A lysine on one strand of the target, a calcineurin-like phosphoesterase domain-containing protein from Chlamydiota, is the meeting point for the heavy-chain loops of the antibody Fv studied here. Beside it lies a patch of hydrophobic strand residues, bordered by polar side chains.

Target sequence: MDERLIENWNALIAPEDTVFFLGDFGLGTTDFLADLCVRLHGNKTGIRGNHDGTPAKMHKIGFSLVLESAFIKIGRHQVELVHIPSQPAPPHFQLHGHVHEKRPNKLVDRQLNLSVEVWDYKPVSEKTIVALLDRADPL

Starting design: VH: EVQLQESGAELVRPGTSVKMSCKAAGYTFTSYDIGWVKQRPGHGLEWIGDIDPKNGYTNYNEKFKGKATLTADTSSSTAYMQLSSLTSEDSALYYCARSGTPYFLELAYWGQGTLVTVSA VL: DIVMTQSPASLSASVGETVTITCRASENIRNSLTWYQQKQGKSPQLLVYNAGTLVEGVPSRFSGSGSGTQFSLKINSLQPEDFGSYYCQHLFTQHYTFGTGTKLEIK

A model of the two together, with the target as the first chain:
């Protein structure tokens, strides 16, 4: 299982790419996860999930930046990155994890589920996200 | 390293326009947003807007819509701001600044500022 | 627009003291808060982003905290080079408003 994830990841992610994790990186010891993370391409920024442990543990695993949430720019859109989607849904775009296959891979109430389970166990590209956001908020 | 060189001071008359420049060096110009900030004595810092040089998209403070126009020339790695219909309230120091990363908007690298003086 | 109010507007302190500067947002801005330092006659410099993340190279005596509407910048063991003006700024949605500023003078 992990070997397939690594193969899918490195086929899509270049070593110089920036990758945002929206929590729940994986189960295992810090050393095991660190060995896994070294094999994955990209500079990793983590939004801490409810199963990820401390920021210090995540830094040891290989995340260069660890945050509880963040606002970032993707294309022309400013979006919030969180692990757990807000309730009620905010008036701004929100990208989240946590809910796995319980929400579709569609933008609903300005929230987008990026859990890998609904994206064929692959990371979602910036281009794909921008296309969804542009359609929802056209110029 | 990363450098933002702004154009020189401007002494201009009310009702005219001025265009200032921000020449970028030491990084890939199209990978980072350029923001513009106004500083009047006694008024602190005021965000004007930003531009994404890759696609030309701008985001303006509503207060500066119609006052400021942001552009970028990728061939010269230079961002520009034009201020129109100048009044004495436009007399200020104007900074350009680059975001710290392609995705976060905090202003990590700053030019030295362009002083604009509007006087009759 | 989200109004950003800093307090105190000015502050005098001795070298070695610990000082705290606050920034209040008129609306919930999550953790989307940035701190800048501006020394007299110089351009602003970024200190903290996302409320608590210290920029590389900034001394560890600086720390940011807070979320929602209430934020703080703390300077432990104040040094002579720390004097100047401090500004917060939100990067929540649209209209990235700066705070009113705090001038820190060293006794």
């Amino acid at each position: 299982m992990d070997e397939r994830l690594i193969e899918n990841w490195n086929a899509l992610i270049a070593p110089e790419d920036t990758v945002f994790f929206l929590g729940d990186f994986g189960l295992g010891t810090t050393d095991f996860l660190a060995d896994l993370c070294v094999r994955l391409h990209g500079n990793k920024t983590g939004i801490r999930g409810n199963h990820d442990g401390t920021p210090a543990k995540m830094h040891k695993i290989g995340f260069s930046l660890v945050l509880e949430s963040a606002f970032i720019k993707i294309g022309r859109h400013q979006v919030e990155l969180v692990h757990i989607p807000s309730q009620p849904a905010p008036p701004h775009f929100q990208l989240h994890g946590h809910v796995h296959e319980k929400r579709p891979n569609k933008l609903v109430d300005r929230q987008l589920n990026l859990s890998v389970e609904v994206w064929d166990y692959k990371p979602v590209s910036e281009k794909t996200i921008v296309a969804l956001l542009d359609r929802a908020d056209p110029l | 390293e990363v450098q933002l060189q702004e154009s020189g001071a401007e002494l201009v008359r009310p009702g005219t326009s001025v265009k200032m420049s921000c020449k970028a060096a030491g990084y890939t110009f199209t990978s980072y947003d350029i923001g513009w900030v106004k500083q009047r004595p006694g008024h602190g810092l005021e965000w004007i807007g930003d531009i994404d040089p890759k696609n030309g998209y701008t985001n303006y403070n509503e207060k500066f819509k119609g006052k400021a126009t942001l552009t970028a020339d990728t061939s010269s790695s230079t961002a520009y701001m034009q201020l129109s219909s100048l009044t004495s309230e436009d007399s200020a120091l104007y900074y350009c600044a680059r975001s710290g990363t392609p995705y976060f908007l905090e202003l990590a690298y700053w030019g030295q500022g362009t002083l604009v003086t509007v006087s009759a | 627009d989200i109004v950003m109010t800093q307090s105190p507007a000015s502050l005098s302190a001795s070298v070695g003291e610990t000082v705290t500067i606050t920034c209040r947002a008129s609306e919930n801005i999550r953790n989307s808060l940035t701190w800048y330092q501006q020394k007299q006659g110089k351009s602003p410099q970024l200190l903290v982003y996302n409320a608590g993340t210290l920029v590389e190279g900034v001394p560890s005596r600086f720390s940011g905290s807070g979320s929602g509407t209430q934020f703080s910048l703390k300077i432990n063991s104040l040094q002579p080079e720390d004097f100047g003006s401090y500004y917060c700024q939100h990067l929540f949605t649209q209209h990235y408003t700066f705070g009113t500023g705090t001038k820190l003078e060293i006794k």

The prefixes H: and L: mark the binder's heavy and light chains, and residues without a prefix belong to the target. Numbering is sequential along each chain and follows no antibody scheme. Every structure and effect described here comes from computation, not measurement. Each trial makes one substitution in the baseline, the best design so far.

Trial 1 makes L:F92I in CDR-L3, and the variant is expected to roughly equal the baseline in binding. The phenylalanine rests against target residues F71 and H92. Isoleucine keeps F71, lets go of H92 and forms a backbone hydrogen bond to Q78. Meanwhile L:R30 moves against H92, which may offset the loss. The baseline stays.

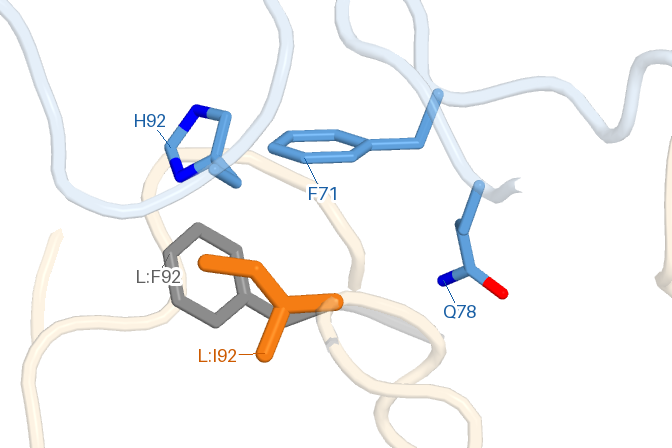
L:F92I with F71, Q78 and H92, showing the old side chain in gray, the new one in orange and target residues in blue. These views use one predicted model apiece and draw its polar contacts as dashes; only those that persist from model to model count as bonds in the text.

Trial 2 tests H:Y57W in CDR-H2, and its predicted affinity comes out behind the baseline. Both rings lie against the target loop residues R76 and L139, so the contacts do not explain the drop. The bulkier indole may be harder to accommodate. Tyrosine is retained.

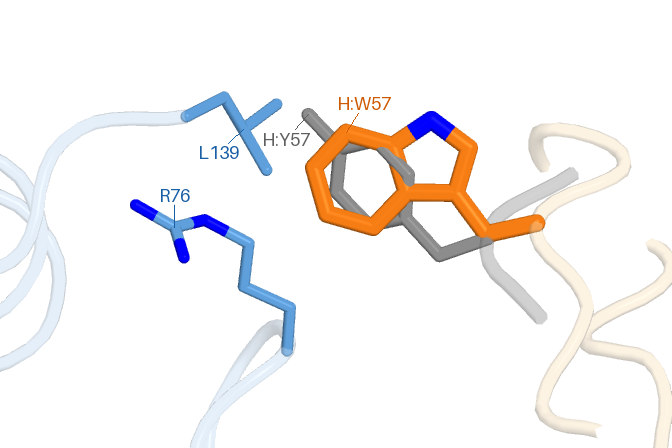
H:Y57W with target residues R76 and L139.

Trial 3 introduces H:D33N in CDR-H1, which would probably improve binding. Aspartate sits against K73 and forms a salt bridge with it, while the similarly shaped asparagine keeps the packing without the charge. Because H:D52 already pairs with this lysine, another carboxylate may cost more to strip of water than it repays. H:D33N joins the baseline.

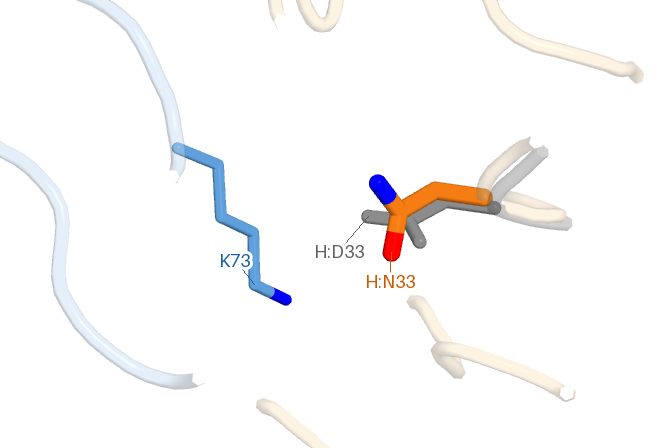
H:D33N with target residue K73.

In trial 4, L:L91N in CDR-L3 is predicted to make a looser binder. The hydrogen bond to Q78 survives, since it uses the binder's backbone. Elsewhere, L:S32 parts from F71, L:F92 from target H92, and H:F104 from A70. A polar side chain here may unsettle its neighbours, and leucine stays.

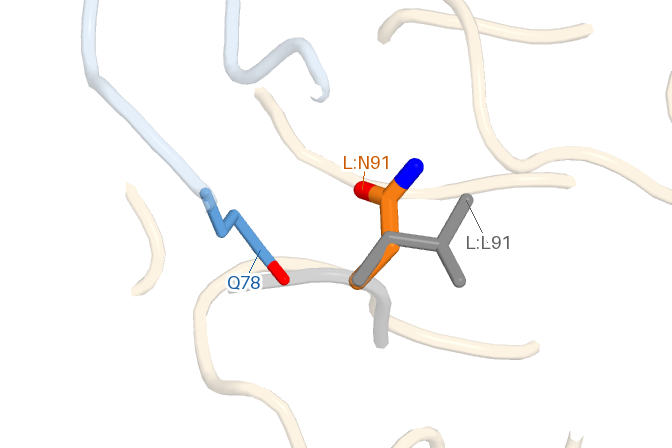
L:L91N with target residue Q78.

Trial 5 sets H:Y57F against the baseline, and its computed binding is judged about equivalent. Phenylalanine covers R76 and L139 as tyrosine does, which suggests that the hydroxyl adds little. Alongside the tryptophan result, this points to ring size as the relevant property. The substitution is not adopted.

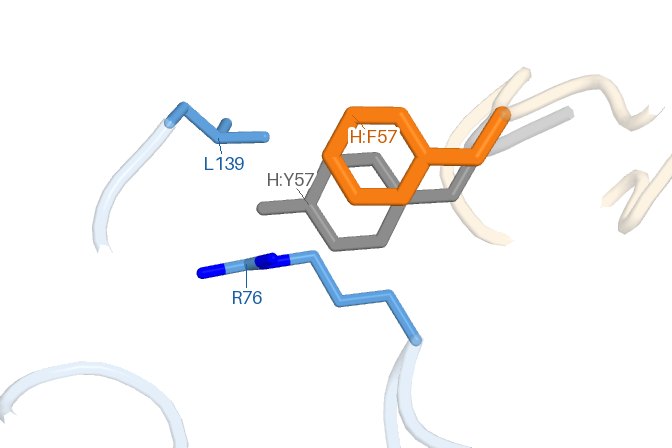
H:Y57F with target residues R76 and L139.

Trial 6, H:Y103L in CDR-H3, is modelled as probably a worse binder. Tyrosine spans T18, F20, I72 and E126, and hydrogen bonds to that glutamate. Leucine holds F20, I72 and the backbone-to-backbone hydrogen bond with K73, but no longer reaches T18 or E126. A new salt bridge from H:K54 to E126 apparently cannot make up for the missing ring, so tyrosine remains.

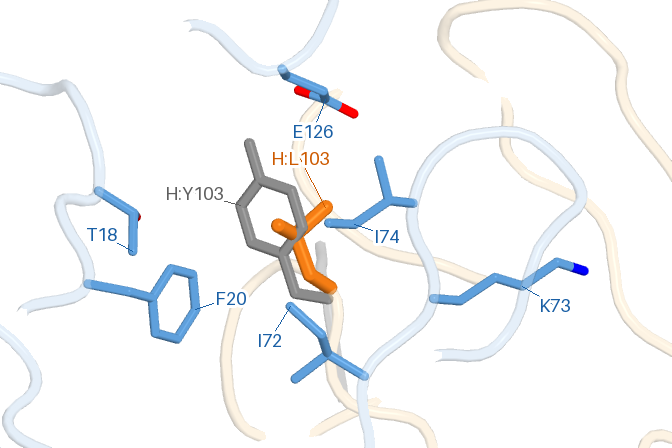
H:Y103L with target residues T18, F20, I72, K73 and E126.

Given L:F92Y, the variant in trial 7 is expected to surpass the baseline in binding. The ring still meets F71 and target H92, and the residue now hydrogen bonds to that histidine, giving up a backbone bond to Q78. L:R30 also gains contacts with S86 and H92, while L:Y96 leaves Q78. Tyrosine plausibly suits this spot by adding a polar group while preserving the aromatic packing. L:F92Y is carried forward.

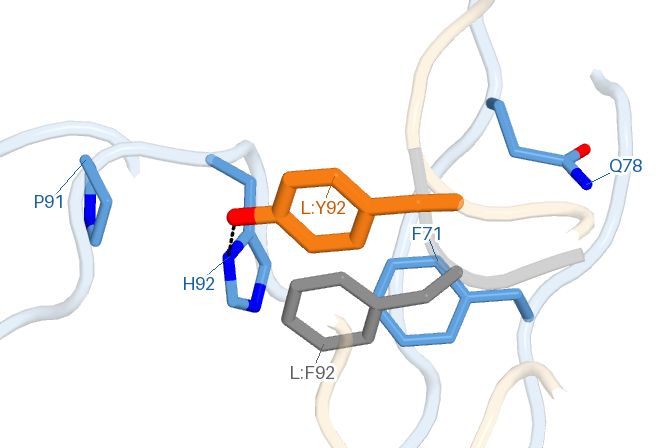
L:F92Y with target residues F71, Q78, P91 and H92.

Trial 8 tests H:Y103D, whose predicted affinity comes out behind the baseline. Like leucine, aspartate keeps F20, I72 and the backbone bond with K73, and loses T18 and E126. The shared loss suggests that tyrosine's reach matters, and a charge beside hydrophobic residues may be a further burden. The baseline is unchanged.

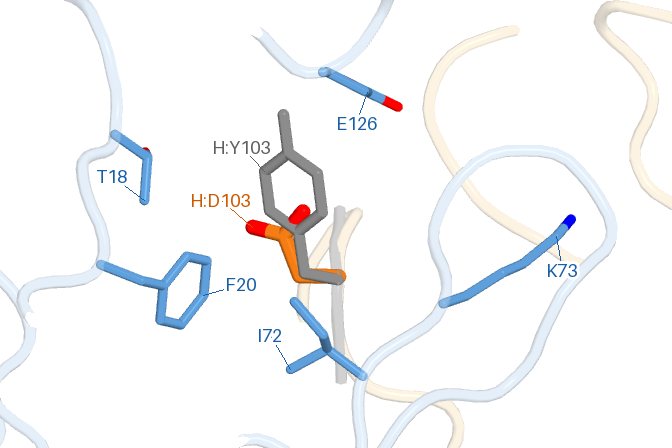
H:Y103D with target residues T18, F20, I72, K73 and E126.

Trial 9 introduces H:D52A in CDR-H2, which is predicted to leave binding essentially untouched. The salt bridge to K73 disappears, and alanine makes no lasting contact with the target. However, H:D50 now pairs with the lysine, so a nearby acid seems able to take over the job. H:D52 is kept.

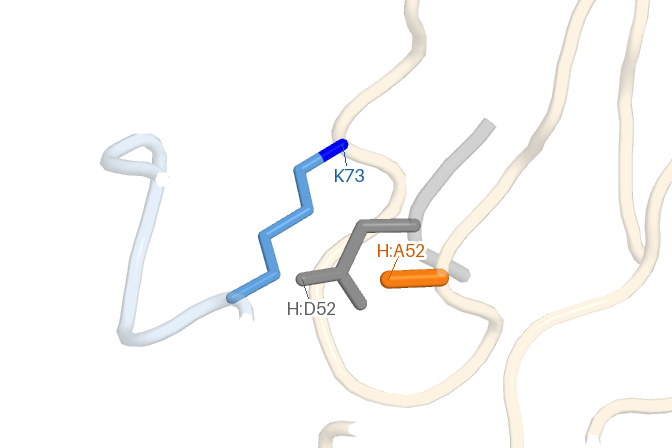
H:D52A with target residue K73.

In trial 10, H:F104L in CDR-H3 makes the modelled binder neither clearly tighter nor looser. Phenylalanine nestles among F20, L65, L67, A70 and I72, whereas leucine retains only I72. New salt bridges, from H:D50 to K73 and from H:K54 to E126, may compensate. Lost contacts at one position can therefore be a poor guide to the whole interface. Phenylalanine stays.

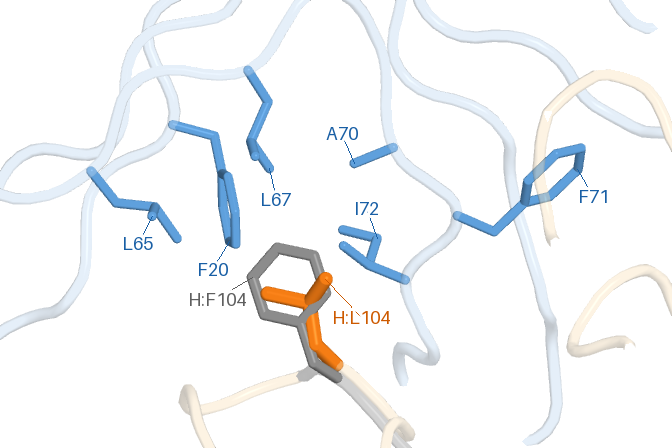
H:F104L with target residues F20, L65, L67, A70, F71 and I72.

Trial 11 sets L:L91V against the baseline, and its computed binding is judged worse. The backbone bond to Q78 persists, and H:L105 and L:Y96 even gain contacts with that glutamine, so the contacts give no reason for the decline. Valine may be too short to fill leucine's space. It is set aside.

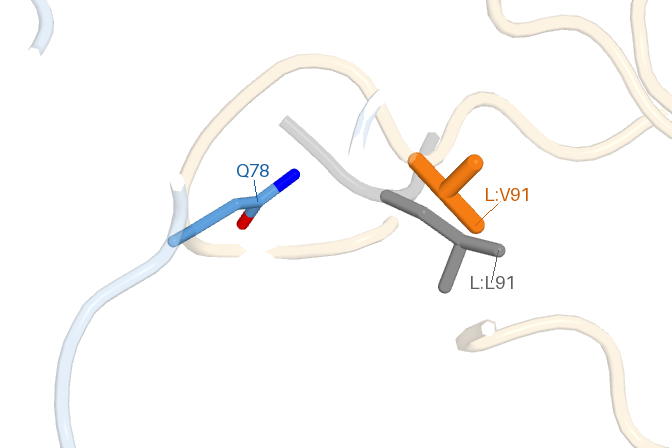
L:L91V with target residue Q78.

Trial 12, L:L91I, is modelled as probably a weaker binder. The Q78 backbone bond and the surrounding contacts are unchanged and offer no explanation. Isoleucine matches leucine in size and hydrophobicity but branches closer to the backbone, which suggests that shape matters here. Leucine remains.

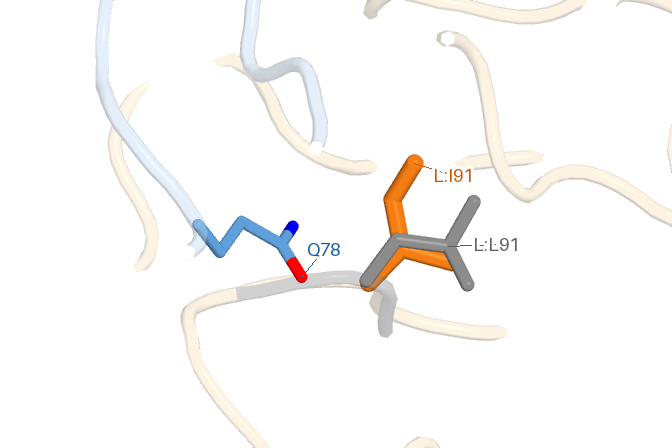
L:L91I with target residue Q78.

Given L:L91S, the variant in trial 13 is expected to fall far short of the baseline in binding. Serine loses the backbone bond and only grazes F71 and Q78. L:R30 also withdraws from S86 and target H92, and L:N50 loses its bond to the S69 backbone. Taken together, the substitutions here suggest that leucine braces the light-chain loops in a way that small, polar or differently branched residues cannot. The baseline stands.

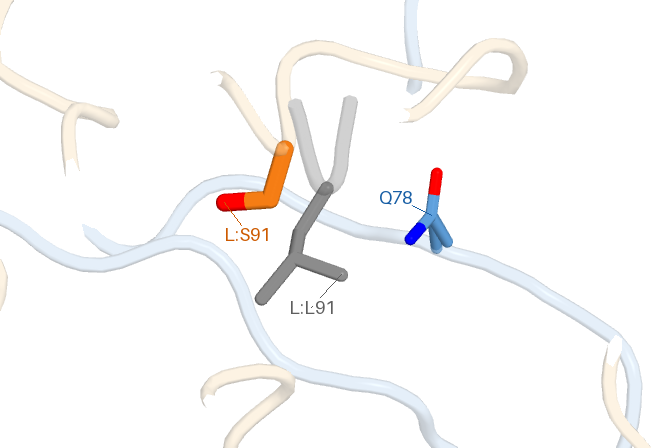
L:L91S with target residue Q78.

Trial 14 tests H:L105I in CDR-H3, and its predicted affinity comes out about even with the baseline. Either isomer leans on K73, presumably along the lysine's hydrocarbon stem. H:D50 gains a salt bridge to K73 and L:Y96 returns to Q78, while L:N50 leaves A70, with no evident net benefit. The substitution is not kept.

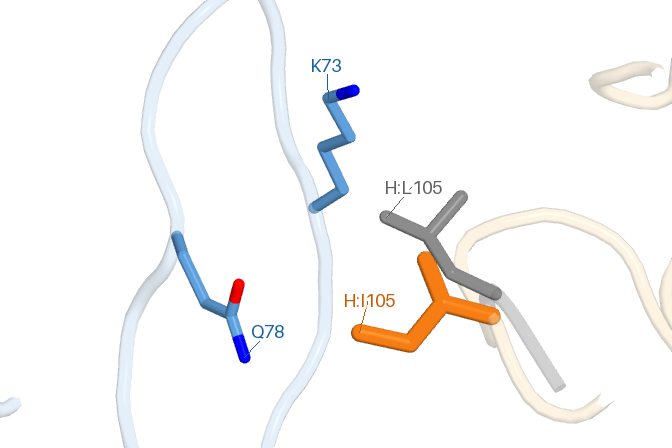
H:L105I with target residues K73 and Q78.

Trial 15 introduces L:N31R in CDR-L1, which is predicted to improve binding. Asparagine hydrogen bonds to the target loop residue S69, whereas arginine merely brushes it. Elsewhere, L:T93 settles against target H92. These contacts do not readily explain the gain, which may be indirect. L:N31R enters the baseline.

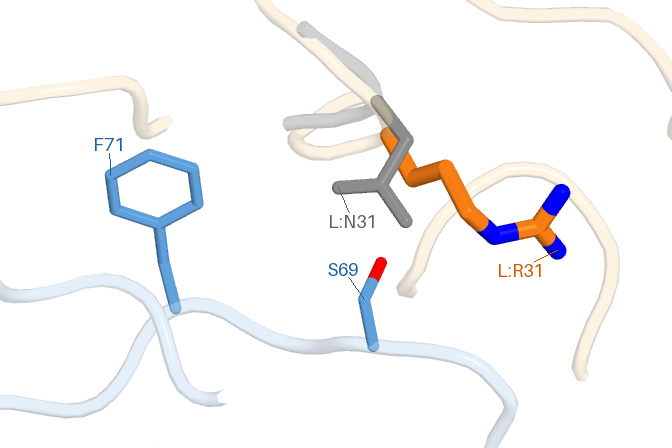
L:N31R with target residues S69 and F71.

The best design overall combines H:D33N, L:F92Y and L:N31R. It is predicted to bind far better than the starting design, and its interface is modelled with confidence.

Final design: VH: EVQLQESGAELVRPGTSVKMSCKAAGYTFTSYNIGWVKQRPGHGLEWIGDIDPKNGYTNYNEKFKGKATLTADTSSSTAYMQLSSLTSEDSALYYCARSGTPYFLELAYWGQGTLVTVSA VL: DIVMTQSPASLSASVGETVTITCRASENIRRSLTWYQQKQGKSPQLLVYNAGTLVEGVPSRFSGSGSGTQFSLKINSLQPEDFGSYYCQHLYTQHYTFGTGTKLEIK

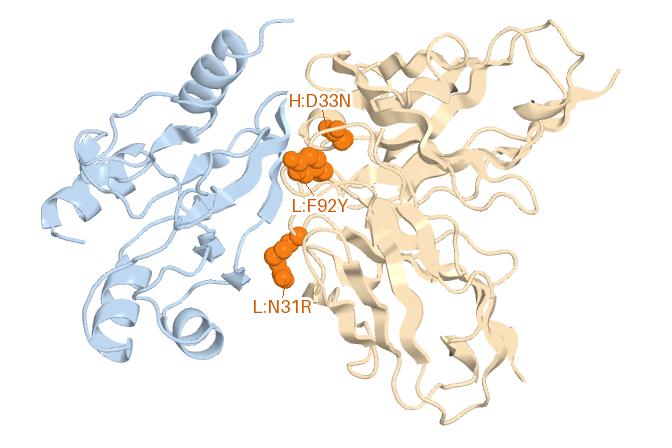
The final complex, with the target in pale blue, the binder in pale orange and side chains that differ from the start as orange spheres.

For this target, the predictions favor a CDR-H3 that pairs its backbone with K73 and covers the hydrophobic strands around F20 and I72. H:Y103 needs its long aromatic side chain, judging by leucine and aspartate, while H:F104 tolerates leucine and H:L105 tolerates isoleucine. Around K73, the preferred arrangement is neutral H:N33 with an acid nearby, either H:D52 or H:D50. Against R76 and L139, H:Y57 can be tyrosine or phenylalanine, but tryptophan is best avoided.

On the light chain, the predictions favor L:Y92, whose ring meets F71 and which can hydrogen bond to target H92. They also favor L:R31, for reasons that remain unclear. L:R30 supplies a salt bridge to E80, although no trial tests its importance. Beside Q78, they favor keeping L:L91 and avoiding asparagine, valine, isoleucine and, above all, serine.